Side-chain substitutions in a minibinder against a hemerythrin family protein

The starting design is a 66-residue minibinder that lays two helices against a helical face of its target, a hemerythrin family protein from Desulfomicrobiaceae. All structures and outcomes described here are computed predictions, plausible but untested by experiment.

Target sequence: MLQSFPVEWEPHFATGIPSVDEQHQKLIAILNDLAATVEAGPTHKQLLDIVAQLADYAQYHFADEERIMEAMDYAEMDEHRLEHQTFINQIELFDLDAILATEGLAAEMLHYLKTWLCDHILGIDQRLGQAWARHHATGREAT

Starting design: SSPEFRRLMSQLPRLATAIEETEAAIAAIDAAGDDDDEEQRRELKKLLRRMQRVYSRGGAMAERLQ

Structure prediction before any mutation:
Amino acid sequence: MLQSFPVEWEPHFATGIPSVDEQHQKLIAILNDLAATVEAGPTHKQLLDIVAQLADYAQYHFADEERIMEAMDYAEMDEHRLEHQTFINQIELFDLDAILATEGLAAEMLHYLKTWLCDHILGIDQRLGQAWARHHATGREAT
Amino acid sequence: SSPEFRRLMSQLPRLATAIEETEAAIAAIDAAGDDDDEEQRRELKKLLRRMQRVYSRGGAMAERLQ
Repeated sequence: MLQSFPVEWEPHFATGIPSVDEQHQKLIAILNDLAATVEAGPTHKQLLDIVAQLADYAQYHFADEERIMEAMDYAEMDEHRLEHQTFINQIELFDLDAILATEGLAAEMLHYLKTWLCDHILGIDQRLGQAWARHHATGREAT
Repeated sequence: SSPEFRRLMSQLPRLATAIEETEAAIAAIDAAGDDDDEEQRRELKKLLRRMQRVYSRGGAMAERLQ
């Protein structure tokens, strides 16, 4: 049983960047759907489809977040990108394992993804949100 | 080398074999010419494209981890 699921959105998850906060809620929802799918005893196709959905959305979200960081000339951008690459690497390993039907990995992989996502949102993404608020408090562009 | 790199190097050959097996399955369906197999053929082609994408991404990840 996946006792850490579902992950519930809470107000302190908010970074204050509206698009990022919406996308974080969507990522959490996809992760919860993956957990429910795994617990229900999925067909191979069902597992592959939800893993693909997670991979596609995570890549979209990180690209959008990185675009925001570029527009701000964000000082911590390199560190933040490295964390995004770490998560993408793990999703790619999940996709490989799912394709090869590797037994016994799904719950452990889900726990890793949940822990990483929550830590990223509550840690480095909060710092991005604070920088974003300062950038926009000075007005239109980076003044 | 990292544990992730070693895992990729052990798993990518297995994926290459799975790709070859999927290609052979599609070829067998094509040779049979049975109209009832068209949905199966479409699903196998979709899986093949995903396998090929994952293989390519796995190679790129191995380069980043090396």

From the binder's first helix, Leu8, Gln11 and Leu15 cover a nonpolar patch formed by target Leu93, Leu96 and Leu100. The second helix adds Met51, Val54 and Met61 to the packing, flanked by Arg50 and Arg64, which form salt bridges with target Asp95 and Glu92, respectively. Each new design is compared with the template, the best design so far, initially this starting sequence.

The first substitution, p.Leu8Val, shortens a side chain that rests on target Leu93. It is predicted to be deleterious. Valine only grazes Leu93, and although binder Leu15 picks up target Leu100, the lost reach probably matters more.

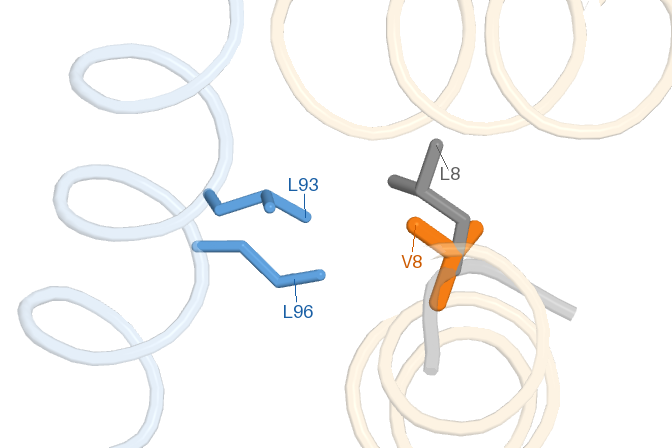
The p.Leu8Val substitution, with the old side chain in gray, the new one in orange, and target Leu93 and Leu96 in blue. These views use one predicted model apiece and draw its polar contacts as dashes; the discussion ignores those that don't recur across predictions.

With p.Leu8Gln, the same leucine on target Leu93 gives way to a polar amide. The prediction is neutral, and the template keeps leucine. Glutamine still lies against Leu93 and adds a hydrogen bond to target Asp97, while binder Arg64 loses its hydrogen bond to target Asn89. Reaching Leu93 seems to count for more here than being strictly nonpolar.

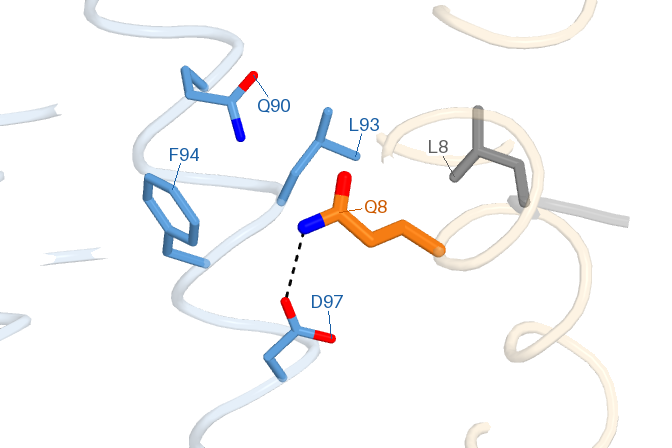
The p.Leu8Gln substitution near target Gln90, Leu93, Phe94 and Asp97, with the old binder laid onto the new pose.

On the second helix, p.Leu47Val trims a residue that just brushes target Leu48. This design comes out behind in the prediction. Valine has no stable contact with the target. So marginal a loss explains little, and valine's lower preference for helices may contribute.

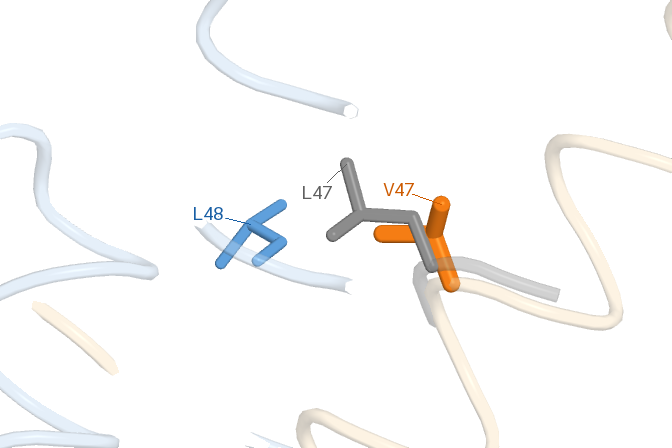
The p.Leu47Val substitution beside target Leu48.

Near the binder's C terminus, p.Leu65Val replaces a leucine in light contact with target Asn89. The modelled interface deteriorates. Val65 makes no lasting contact, binder Val54 leaves target Leu96 and Ile99, and binder Met61 leaves target Leu93. The substitution appears to unsettle packing along the second helix.

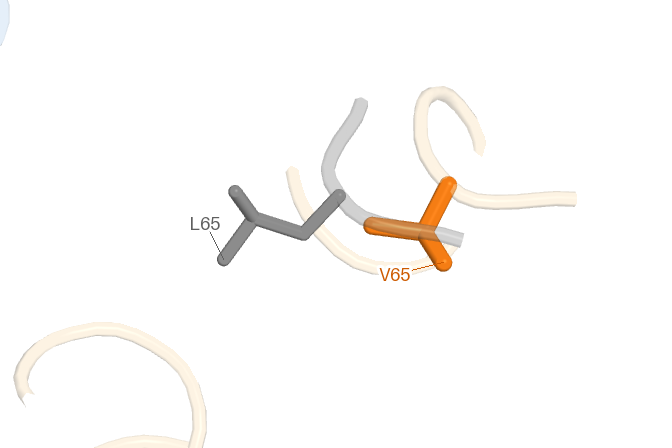
The p.Leu65Val substitution, with the old binder superimposed on the new pose.

The substitution p.Met61Leu alters a residue lying against target Asn89, Glu92 and Leu93. The calculation favors it, and this design becomes the template. Leucine retains Asn89 and Leu93, while binder Arg64 settles against Asn89 and binder Leu65 against Leu93, although binder Arg57 parts from Glu92. Being nonpolar but shorter and less flexible than methionine, leucine may let this end of the helix sit more snugly.

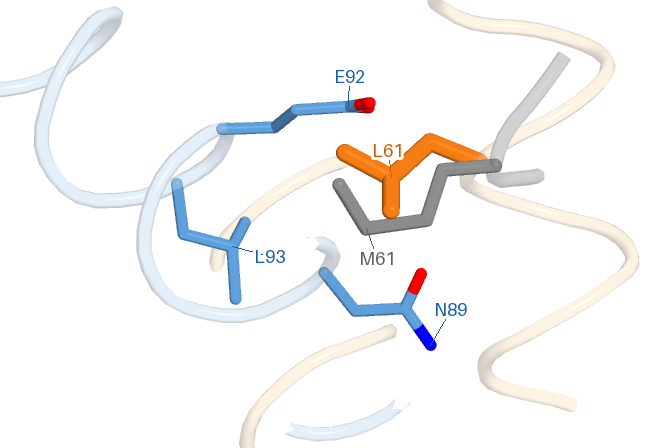
The p.Met61Leu substitution with target Asn89, Glu92 and Leu93.

Next, p.Arg50Asp reverses a charge. The binder's arginine pairs with target Asp95, leans on target Leu48 and donates a hydrogen bond to that leucine's backbone. The substitution is disfavored by the calculation. Aspartate loses these interactions and merely skims target Leu48 and Ile99. It is probably too short, and its negative charge is a poor match for Asp95.

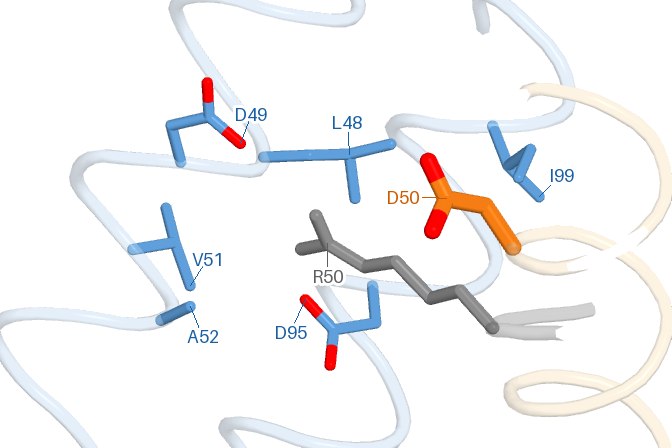
The p.Arg50Asp substitution among target Leu48, Asp49, Val51, Ala52, Asp95 and Ile99.

On the first helix, p.Gln11Lys replaces a glutamine that lies across target Leu96 and Leu100 and hydrogen-bonds to target Asp97. The modelled interface improves, so Lys11 joins Leu61 in the template. Lysine keeps the leucine contacts while pressing against Asp97 and forming a salt bridge with it. Its hydrocarbon stem and charged tip likely suit this boundary between nonpolar and acidic surface.

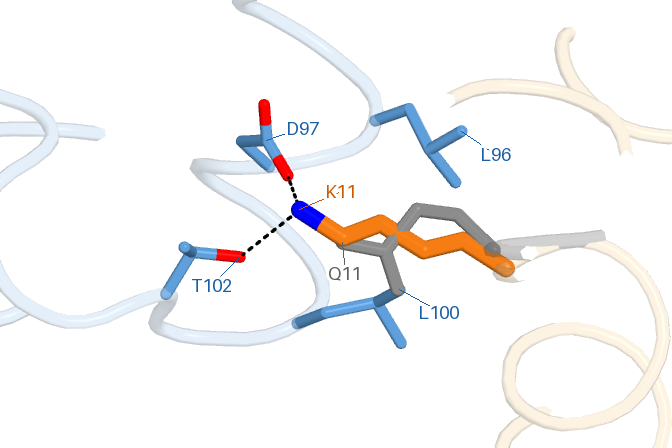
The p.Gln11Lys substitution with target Leu96, Asp97, Leu100 and Thr102.

In this template, binder Leu61 touches target Asn89, Glu92 and Leu93, and p.Leu61Gln puts an amide in its place. The design falls far behind in the prediction. Glutamine makes only glancing contact with Asn89 and Glu92, and binder Arg64 loses both packing and its salt bridge to Glu92. Nonpolar contact with Leu93 may be what holds the neighboring polar interactions in position.

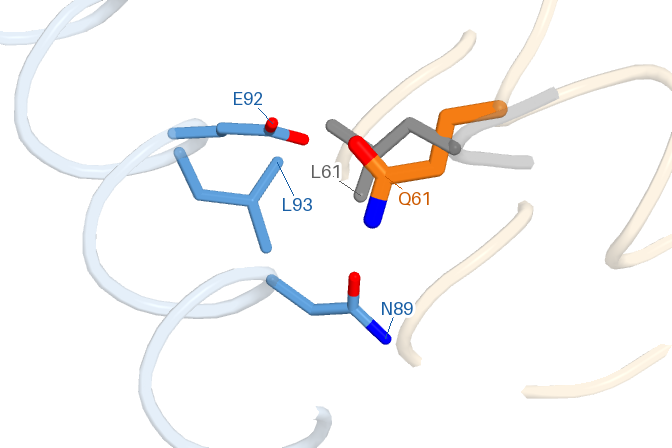
The p.Leu61Gln substitution with target Asn89, Glu92 and Leu93.

The substitution p.Arg50Tyr puts an aromatic ring where arginine spans target Leu48 and Asp95. It is predicted to be strongly deleterious. Tyrosine rests on target Leu48 and Ile99 and hydrogen-bonds to Asp95, but the salt bridge and the backbone hydrogen bond are gone. Extra packing apparently cannot make up for arginine's charged, hydrogen-donating tip.

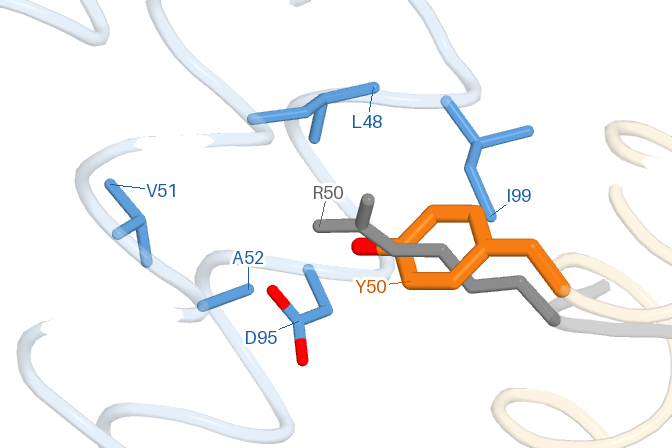
The p.Arg50Tyr substitution among target Leu48, Val51, Ala52, Asp95 and Ile99.

Another design repeats p.Arg50Asp, now alongside binder Lys11, again replacing the arginine that engages target Leu48 and Asp95. The modelled interface deteriorates sharply. Aspartate is left with a faint touch on target Ile99, and binder Arg7 loses a salt bridge that it makes to target Glu108 in the template. As before, lost reach and a mismatched charge are the likely causes.

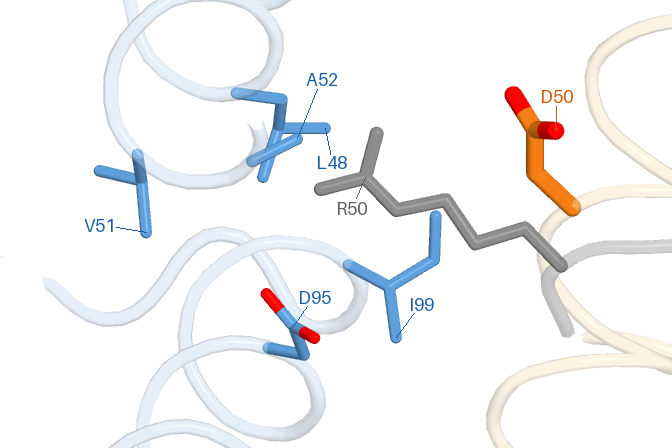
The p.Arg50Asp substitution with target Leu48, Val51, Ala52, Asp95 and Ile99.

With p.Arg53Glu, the charge reversal falls on a binder residue that has no persistent target contact. The calculation strongly disfavors it. Glutamate makes no steady contact either, yet binder Leu61, Arg64 and Leu65 each lose some packing. Direct contacts do not explain the result, though longer-range repulsion from target Asp95 is a possibility.

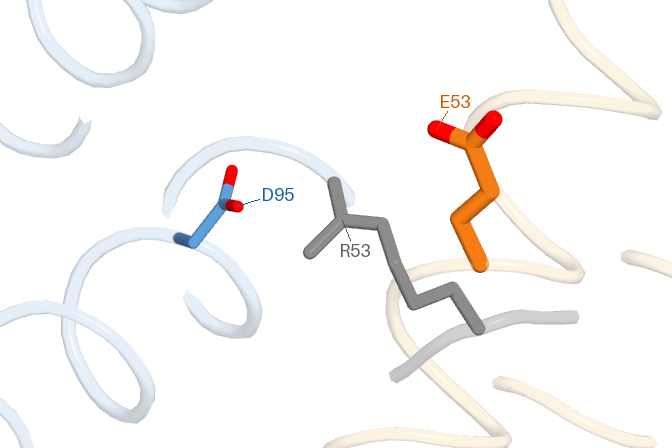
The p.Arg53Glu substitution and target Asp95.

In p.Leu61His, a polar ring replaces the leucine nestled against target Asn89, Glu92 and Leu93. The predicted effect is strongly deleterious. Histidine keeps no stable hold on the target, and binder Leu8, Val54 and Arg64 each lose packing, although binder Arg57 gains a salt bridge to Glu92. The flat ring probably fits this site poorly, loosening both helices.

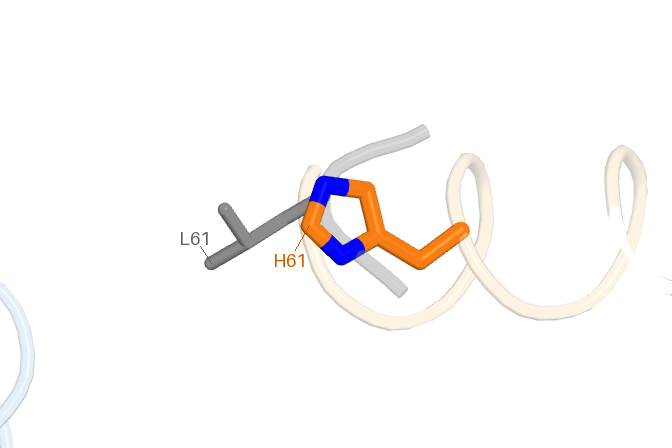
The p.Leu61His substitution, with the old binder overlaid on the new pose.

The substitution p.Met9Arg adds a charge on the first helix, at a methionine with no regular partner on the target. This design comes out far behind in the prediction. Arginine finds no partner either, while binder Leu61 and Arg64 lose packing on the other helix. The local contacts offer no explanation, but methionine may help support the binder's own fold.

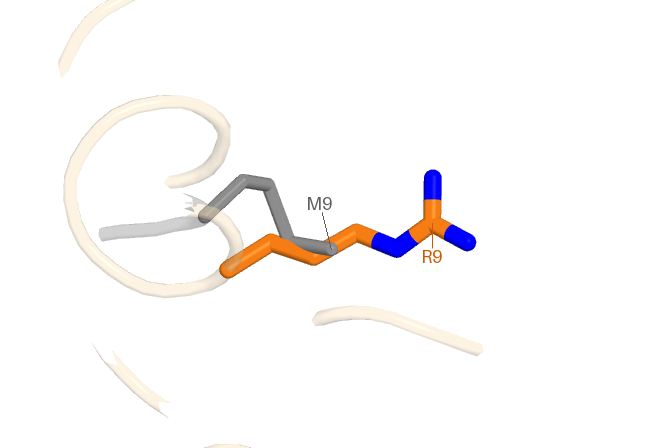
A close-up of the p.Met9Arg substitution.

Further along, p.Arg14Val exchanges a long, charged side chain resting on target Leu100 for a small nonpolar one. The effect is predicted to be neutral, and the template is unchanged. Valine also meets Leu100, and binder Arg50 gains contact with target Ile99. This suggests that the position supplies modest packing with little need for charge.

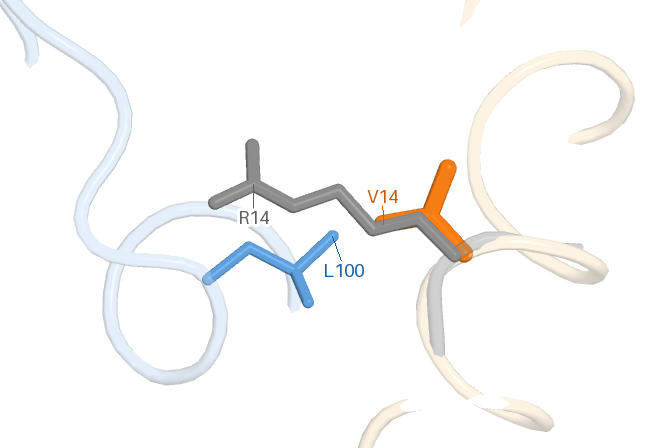
The p.Arg14Val substitution beside target Leu100.

The neighboring substitution p.Leu15Tyr enlarges a residue that sits on target Leu96. The modelled interface deteriorates greatly. Tyrosine reaches target Leu93, Leu96, Asp97 and Leu100 and hydrogen-bonds to Asp97, but the binder shifts position. New contacts form, including a salt bridge from binder Lys11 to target Glu108, while binder Glu4 and Leu8 leave Leu93 and binder Arg7 loses its salt bridge to Asp97. The bulky ring seems to win its contacts by displacing others.

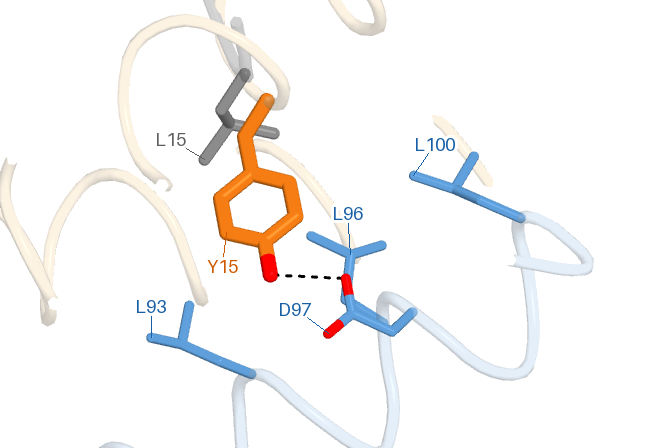
The p.Leu15Tyr substitution with target Leu93, Leu96, Asp97 and Leu100, the old binder laid onto the new pose.

With p.Leu61Arg, a long, positive side chain takes over from the leucine on target Asn89, Glu92 and Leu93. The calculation disfavors it. Arginine lies against Asn89 alone and forms no salt bridge with Glu92, while binder Arg64 loses its hold on target Gln85 and Asn89. A nearby acid is apparently not reason enough to give up nonpolar contact with Leu93.

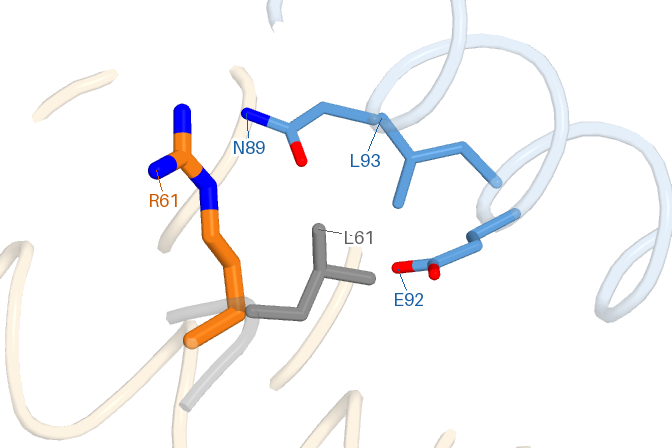
The p.Leu61Arg substitution with target Asn89, Glu92 and Leu93.

The best design overall carries p.Gln11Lys + p.Met61Leu. It comes out far ahead of the starting design in the prediction, and its interface is modelled with confidence.

Final design: SSPEFRRLMSKLPRLATAIEETEAAIAAIDAAGDDDDEEQRRELKKLLRRMQRVYSRGGALAERLQ

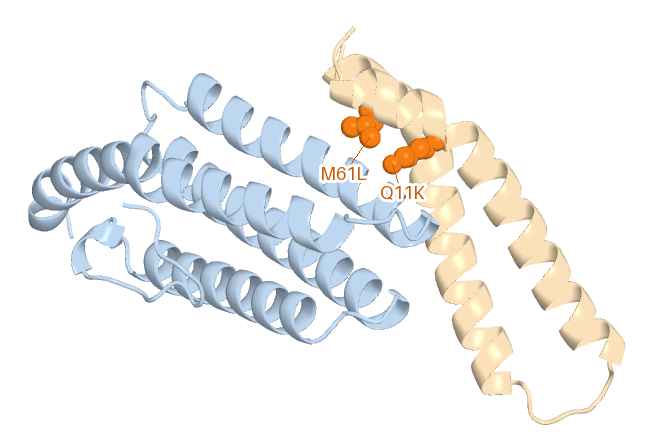
The whole final complex, with the target in pale blue, the binder in pale orange, and binder Lys11 and Leu61 as orange spheres.

Against this target, the predictions favor a binder that covers the nonpolar strip of target Leu93, Leu96, Ile99 and Leu100 and meets the surrounding acids with positive charges. Leucine is the preferred residue among those tried at binder positions 15, 47, 61 and 65, while position 8 accepts leucine or glutamine, both long enough to reach Leu93. Binder Met51 and Val54 complete the packing but were not varied. Around them, the predictions favor lysine at 11 for target Asp97 and arginine at 50 for target Asp95 and the Leu48 backbone. Binder Arg7 and Arg64, also not varied, supply further salt bridges, and position 14 tolerates either arginine or valine.

The calculations argue against shortening binder leucines 8, 47 or 65 to valine, placing polar or charged side chains at 61, enlarging 15 to tyrosine, and trading Arg50 for aspartate or tyrosine. They also disfavor glutamate at 53 and arginine at 9, so a position without steady target contact is not necessarily free to change.